Editing a minibinder against a Group 1 truncated hemoglobin

An arginine stands out on this site, a long, positively charged side chain beside a patch of alanine, valine, leucine and phenylalanine. The target is a Group 1 truncated hemoglobin from Pseudomonadota, and the binder has 65 residues. Every structure and every effect of an edit described here is inferred by computation, with nothing measured.

Target sequence: MSNALKVLLACTLLAGGCAQSVQSPQSLYAELGGQAGIDRIVDGLLWEIAEDAEIRALFADTDIQRFRNKLAEQLCAVSDGPCVYTGDSMRETHRHLAVTSAQFNRLVDDLIRVMERERIATGAQNALLQRLAAMRGDIVAE

Starting binder: EETIYYIFNKEDKTIEFETEVNGKIIRKTYPVDFIDDDDDDDDYIADIIYIYKKMFQRYVKELLQ

Modelled complex:
């Protein structure tokens, strides 16, 4: 009885600690809040775009649900999440949008506003921004 | 409103930022290895600097909290 109880208590304590320390270094996906966090970021960004007179027209002919779903897949893939991006390349996706340099910077500002509102850690926000910087050439129509 | 200075080093593929807040000098250097050696587009470079400036500003804000 007492030996079995001591083993159970030791396992409980280790399990509690192991739950915190067993997670690998957090992927960016996990730091963004996993799928639920990415969905909140994407939905928030769509709301910011709708309220942004300078970029709203860029999306006037866009299938918003398809765009939303592909953006969520892309952010999941870019953040090392457990997903496979199934849409067109970033260049093909943005080919018809004709995003200018100024509109790109506006989207960056809108994204930051959303991530702040969602209370995403600064390091995670900056890691995502860094990956977007590497993709800028596929997004902006020069 | 803080003044932020930067130096973009194309050969080293780095951007260094510096600002001063309340007498404290804050510096950070970011690697930008993804920049193509043949890329001379000023708008491209300016957009990269814009993003990294946002990252630096947020780094400074976090450091001072």
């Amino acid at each position: 009885m007492s030996n079995a109880l001591k083993v159970l208590l030791a396992c409980t304590l280790l399990a509690g600690g192991c739950a915190q320390s067993v997670q690998s270094p957090q992927s960016l996906y996990a730091e963004l809040g996993g799928q639920a966090g990415i969905d909140r970021i994407v939905d928030g960004l769509l709301w910011e775009i709708a309220e942004d007179a300078e970029i709203r027209a860029l999306f006037a002919d866009t299938d918003i649900q398809r765009f939303r779903n592909k953006l969520a897949e892309q952010l999941c893939a870019v953040s090392d999440g457990p997903c496979v991006y199934t849409g067109d390349s970033m260049r093909e996706t943005h080919r018809h949008l004709a995003v200018t340099s100024a509109q790109f910077n506006r989207l960056v500002d809108d994204l930051i506003r959303v991530m702040e509102r969602e209370r995403i850690a600064t390091g995670a926000q900056n890691a995502l921004l860094q990956r977007l910087a590497a993709m800028r050439g596929d997004i902006v129509a020069e | 409103e803080e003044t932020i200075y930067y130096i973009f080093n194309k050969e080293d593929k780095t951007i260094e930022f510096e600002t001063e807040v309340n007498g404290k000098i804050i510096r950070k250097t970011y690697p930008v290895d993804f920049i193509d050696d043949d890329d001379d587009d000023d708008d491209y470079i300016a957009d990269i600097i814009y993003i990294y400036k946002k990252m630096f500003q947020r780094y400074v804000k976090e450091l001072l909290q």

Residues numbered above 100 belong to the target, and all lower numbers below refer to the binder. The arginine is Arg136, which pairs with Asp47 on the binder's helix. Further along that helix, Ile51 and Met55 cover the nonpolar patch, Tyr50 and Lys54 meet Asp109, and Arg58 reaches Glu116. From a binder loop, Phe34 rests on Ala133 and Ala134. Each step is compared with the template, meaning the best design so far.

Step 1. Asp41→Tyr with Arg58→Tyr is predicted to be severely damaging. Asp41 is a loop residue with no lasting target contact, whereas Arg58, on the helix, lies against Ile112, forms a salt bridge with Glu116 and hydrogen-bonds to Gln125. The variant has no reliable binding pose, so its contacts cannot be read. A rigid ring may fit poorly at 58, but the two edits cannot be separated.

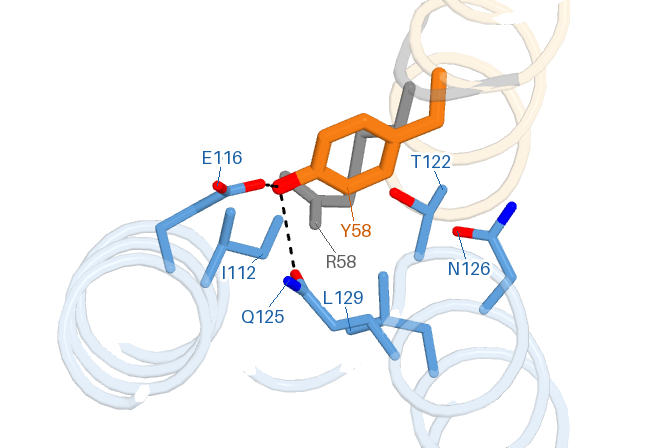
Arg58→Tyr near target Ile112, Glu116 and Gln125, with the old side chain gray, the new one orange and target residues blue. In every panel, a dashed line is a polar contact in that particular model; the discussion ignores those that don't recur across predictions.

Step 2. Arg58→Pro is predicted to do heavy damage, and again no dependable pose emerges. Proline cannot reproduce the arginine's links to Glu116 and Gln125. It also lacks the backbone NH that a helix needs, so a likely cause is distortion of the helix carrying most of the interface.

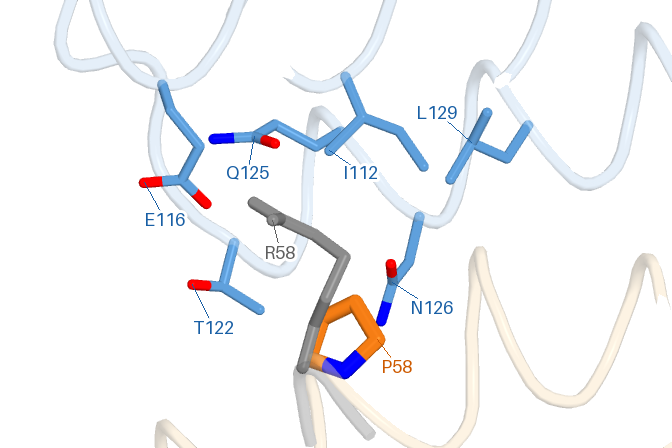
Arg58→Pro, laid onto the earlier design's pose, near target Ile112, Glu116 and Gln125.

Step 3. Ile51→Val is predicted to be advantageous. This mid-helix position faces the target's Phe104, Val108, Leu129 and Ala133, and valine keeps the same partners with one carbon fewer. Nearby, Asp47 loses its hydrogen bond to Asn105. The contacts offer no clear reason for the gain, though the smaller side chain may sit more comfortably on this patch. The Val51 design becomes the template.

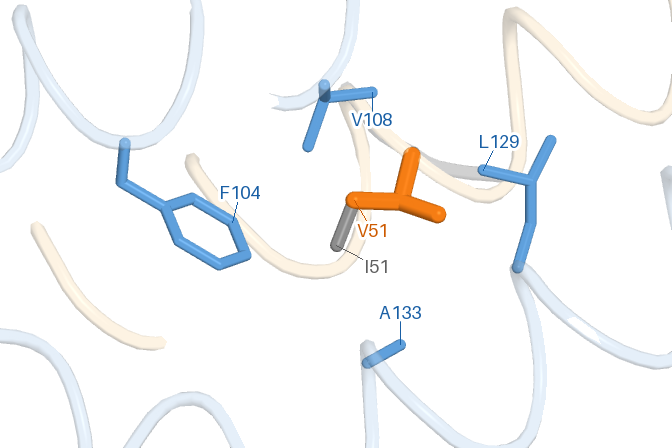
Ile51→Val among target Phe104, Val108, Leu129 and Ala133.

Step 4. Pro31→Ala is predicted to be tolerated, with no real change. The position lies on the binder's third strand, and neither residue makes steady contact with the target. The proline's rigidity seems to matter little to the modelled interface. The template keeps Pro31.

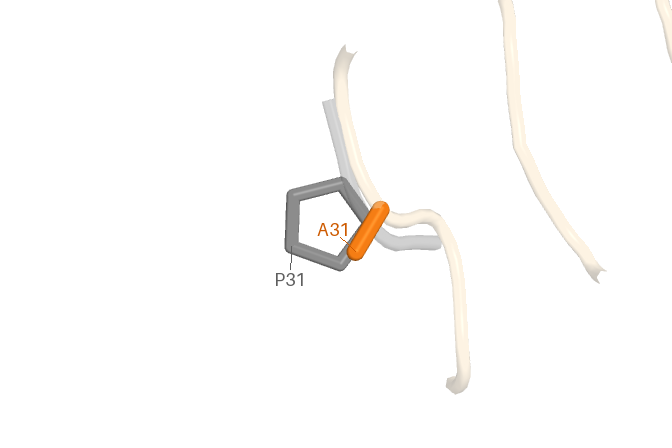
Pro31→Ala, with no target residue close enough to draw.

Step 5. For Tyr52→Phe, the prediction is neutral. The tyrosine, on the helix, only grazes Gln130 and Ala133, while phenylalanine settles against Gln130. The hydroxyl therefore looks dispensable, but removing it earns nothing, and Tyr52 stays.

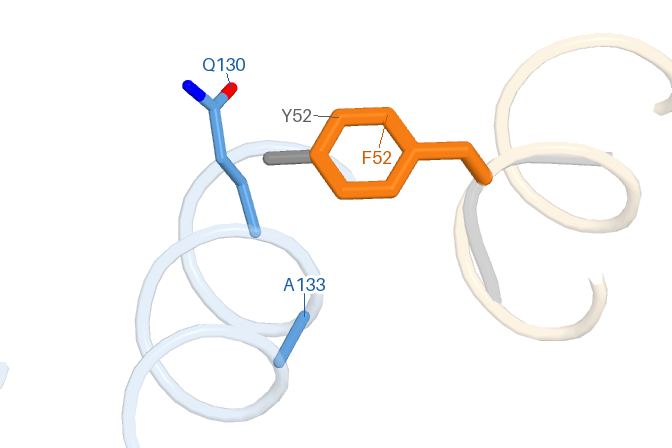
Tyr52→Phe beside target Gln130 and Ala133.

Step 6. Phe34→Tyr with Tyr44→Phe is predicted to be damaging. The loop ring at 34 still lies on Ala133 and Ala134, and the helix ring at 44 still lies on Arg136, so the contacts do not explain the loss. A new hydroxyl may be unwelcome against alanine methyl groups, or the removed one may help near the arginine. The pair is dropped.

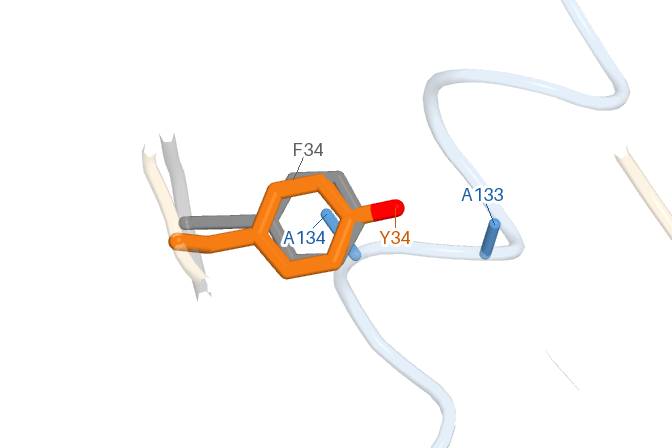
Phe34→Tyr over target Ala133 and Ala134.

Step 7. Combining Thr3→Ile and Phe34→Asp is predicted to be very damaging. Position 3, in a loop, stays clear of the target. At 34, aspartate loses Ala133 and only brushes Ala134, and a new backbone hydrogen bond from Pro31 to Gln130 does not compensate. Replacing a nonpolar ring with a short, charged group over two alanines is the likelier cause, although an effect of Ile3 on the fold cannot be excluded.

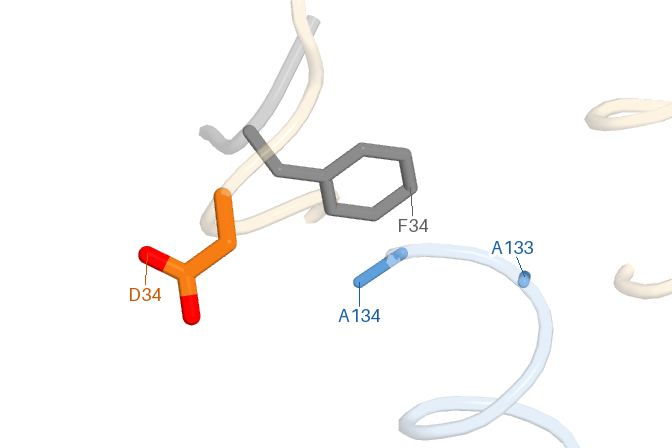
Phe34→Asp next to target Ala133 and Ala134.

Step 8. Tyr50→Glu is predicted to be tolerated, leaving the design about level. From the helix, tyrosine lies against Asn105 and Asp109 and hydrogen-bonds to the latter, while glutamate hardly reaches Asn105. Val51 also loses Val108, but Asp47 regains its hydrogen bond to Asn105. Either that offsets the losses or the tyrosine contributes less than its contacts suggest. The template is unchanged.

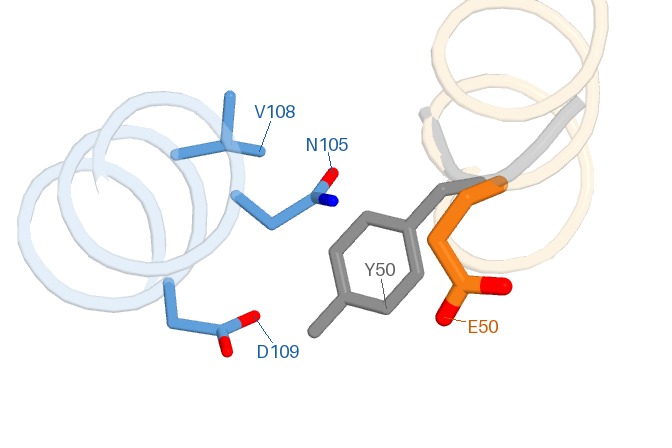
Tyr50→Glu near target Asn105, Val108 and Asp109.

Step 9. The prediction for Tyr44→Arg is damaging. Like the tyrosine, the new arginine lies against the target's Arg136, but neighbouring Ile48 loses its contact with Ala133. An aromatic ring is a good partner for an arginine side chain, whereas a second positive charge may repel it and shift this end of the helix. Tyr44 is retained.

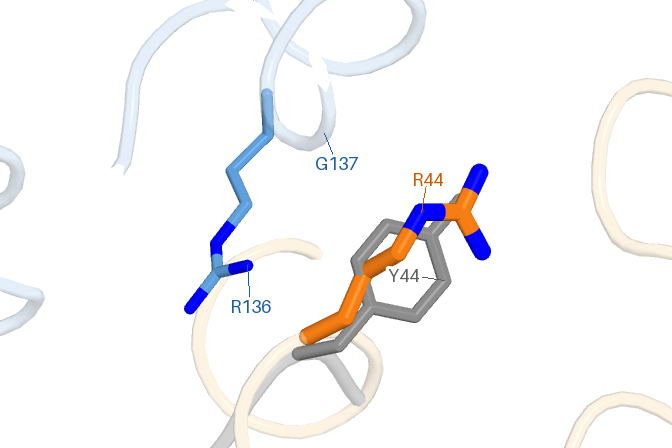
Tyr44→Arg beside target Arg136 and Gly137.

Step 10. Asp43→Ser with Tyr50→Met is predicted to make little difference. Early in the helix, Asp43 only skims Ser101 and Arg136, whereas serine hydrogen-bonds to Arg136. Methionine gives up the tyrosine's hold on Asp109 and scarcely meets Asn105. Elsewhere, Asp41 reaches Glu142, Tyr44 reaches Gly137 and Asp47 bonds to Asn105, while Val51 loses Val108. New contacts need not add up to a better design, and neither edit is kept.

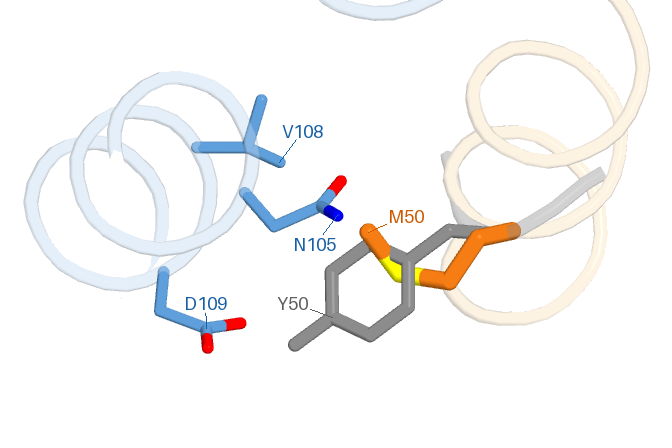
Tyr50→Met near target Asn105, Val108 and Asp109.

Step 11. Together, Asp43→Glu and Glu62→Asp are predicted to be advantageous. Both keep their negative charge and change length, at opposite ends of the helix. Glu43 remains in marginal contact with Ser101 and Arg136. Glu62 only grazes Thr122 in the template, and the shorter Asp62 rests against it. That closer fit may help, but neither edit is tested alone, so the credit goes to the pair. Both enter the template.

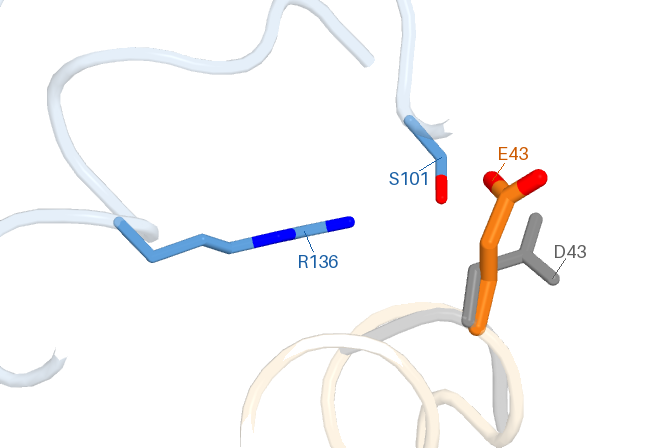
Asp43→Glu near target Ser101 and Arg136.

Step 12. Ile48→Tyr with Tyr50→Trp is predicted to be strongly damaging. On the helix, Ile48 touches Ala133 and Arg136, and tyrosine keeps only the arginine. Trp50 covers Asn105, Val108 and Asp109 but lacks the hydrogen bond to Asp109. The disturbance spreads: Phe34 loses Ala133, Tyr44 loses Arg136 and Asp47 loses its hydrogen bond to Ser101, although Pro31 gains a backbone bond to Gln130. The added bulk, from either edit or both, probably pushes the helix out of place.

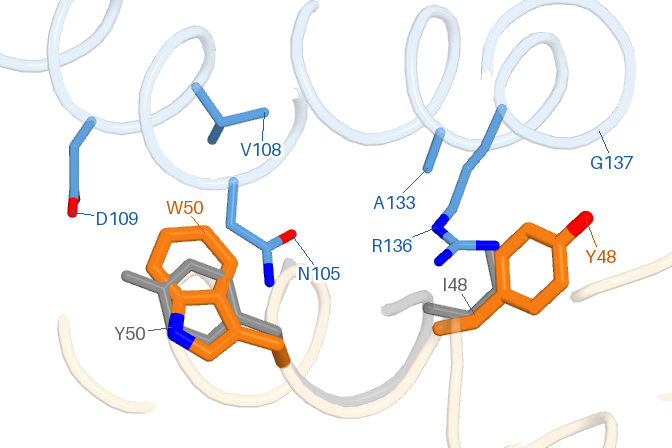
Ile48→Tyr and Tyr50→Trp near target Asn105, Val108, Asp109, Ala133 and Arg136.

Step 13. Tyr50→Lys is predicted to be tolerated, with no net effect. Lysine might be expected to pair with Asp109, yet it makes only a glancing contact with Asn105, and Asp47 loses some contact with Ser101. Since glutamate is also neutral here, charge at 50 seems to matter little. Tyr50 remains.

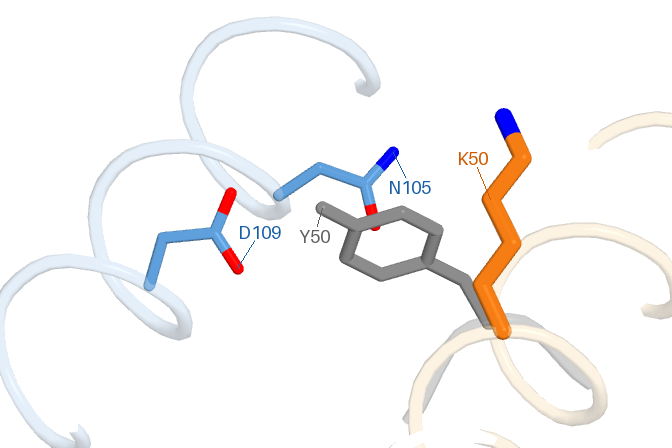
Tyr50→Lys near target Asn105 and Asp109.

Step 14. Met55→Gly with Tyr59→Gln is predicted to be damaging. Met55 extends from the helix across Asn126, Leu129 and Gln130, and glycine preserves only the backbone hydrogen bond to Asn126. A turn further on, both tyrosine and glutamine just brush Thr122 and Asn126, while Asp62 gains a hydrogen bond to Thr122. The lost methionine packing and glycine's weak helix preference are plausible causes, though Gln59 may contribute. The template stands.

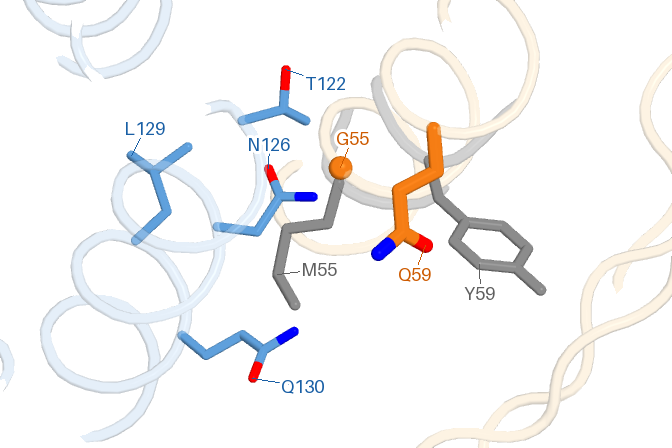
Met55→Gly and Tyr59→Gln near target Thr122, Asn126, Leu129 and Gln130.

Step 15. On its own, Met55→Thr is predicted to be highly damaging. Threonine keeps the backbone bond and still touches Asn126 and Leu129, but no longer reaches Gln130. The drop is larger than for the glycine-containing pair, so lost reach is probably only part of the story. A polar side chain that branches close to the backbone may suit neither the helix nor Leu129. Met55 stays.

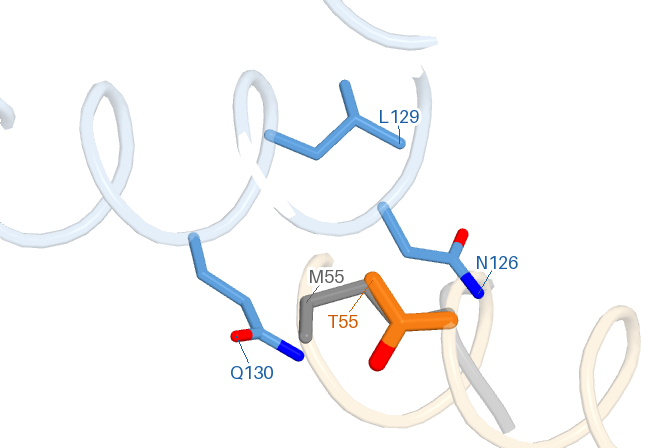
Met55→Thr against target Asn126, Leu129 and Gln130.

Step 16. Arg58→Asn is predicted to be advantageous. Asparagine gives up the salt bridge to Glu116 but keeps a hydrogen bond to Gln125, adds one to Asn126 and lies against Thr122. Asp62 also gains a hydrogen bond to Thr122. A short amide, able to both donate and accept hydrogen bonds, appears to match this polar cluster well. This suggests that the losses in steps 1 and 2 reflect more than a missing salt bridge. Asn58 joins the template.

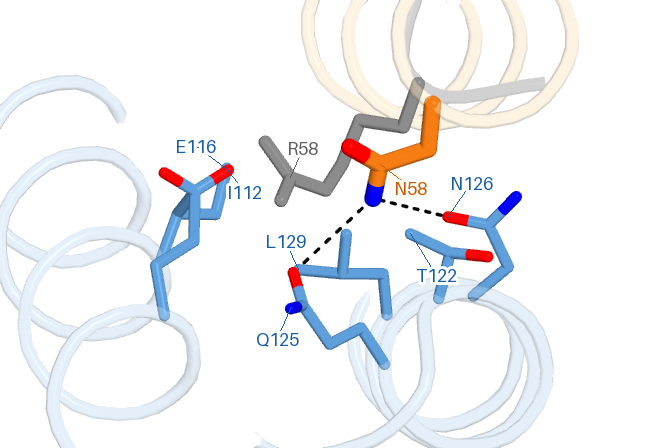
Arg58→Asn near target Glu116, Thr122, Gln125 and Asn126.

Step 17. Ile45→Leu with Ala46→Gly is predicted to be tolerated, without gain or loss. Both positions are on the helix, and neither engages the target before or after. Glycine can weaken a helix, but no such cost shows in this prediction. The edits are not carried forward.

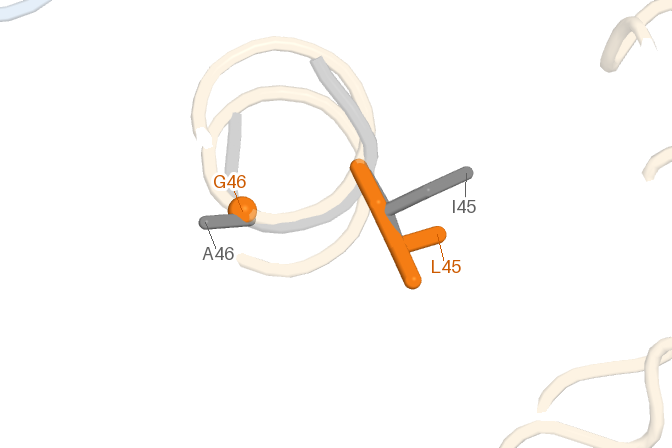
Ile45→Leu and Ala46→Gly, with no target residue close enough to draw.

Step 18. Met55→Glu is predicted to be severely damaging. The methionine's fit across Asn126, Leu129 and Gln130 gives way to a complex with no trustworthy pose. Glutamate has similar length and forms helices readily, so the likely problem is a negative charge placed against Leu129.

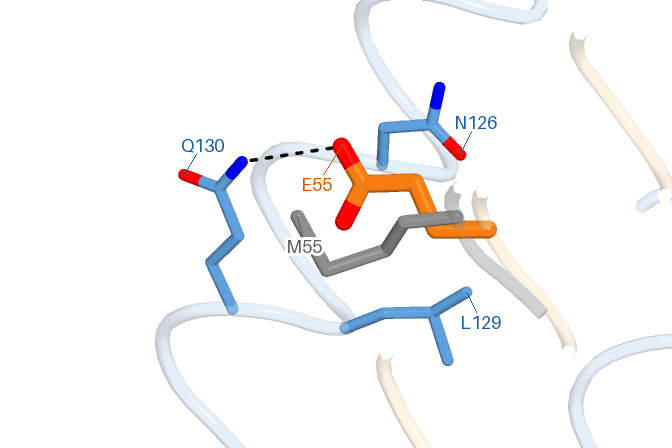
Met55→Glu near target Asn126, Leu129 and Gln130.

The best design overall is the template from step 16, carrying Asp43→Glu, Ile51→Val, Arg58→Asn and Glu62→Asp. It is predicted to be far better than the start, and its interface is modelled with confidence. In that model, the target's Glu116 still has a salt-bridge partner, the binder's Lys61.

Final binder: EETIYYIFNKEDKTIEFETEVNGKIIRKTYPVDFIDDDDDDDEYIADIIYVYKKMFQNYVKDLLQ

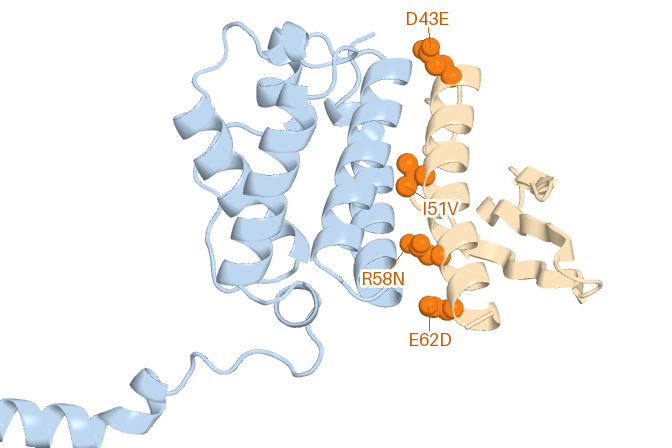
The whole final complex, with the target pale blue, the binder pale orange and side chains that differ from the start as orange spheres.

For this target, the predictions favor a helix with a nonpolar centre and polar ends. In the centre, they prefer valine to isoleucine at binder position 51, against Phe104, Val108, Leu129 and Ala133. They also favor the long, uncharged Met55 across Leu129, since every variant replacing it fares worse.

Around Arg136, the favored design keeps aromatic Tyr44, aliphatic Ile48 and acidic Asp47, with Phe34 covering the adjacent alanines. The evidence for Phe34 and Ile48 comes only from paired edits, and the salt bridges from Asp47 to Arg136 and Lys54 to Asp109 are never tested directly. At the other end, the predictions favor short polar side chains: Asn58 for Gln125 and Asn126, and Asp62 for Thr122, the latter supported only together with Glu43. Position 50 accepts flexible side chains of either charge, and the edits at 31, 45, 46 and 52 change little.

The predictions argue against proline at 58, threonine or glutamate at 55, and a positive charge at 44. With less certainty, they also disfavor aspartate at 34 and enlarging 48 and 50 together.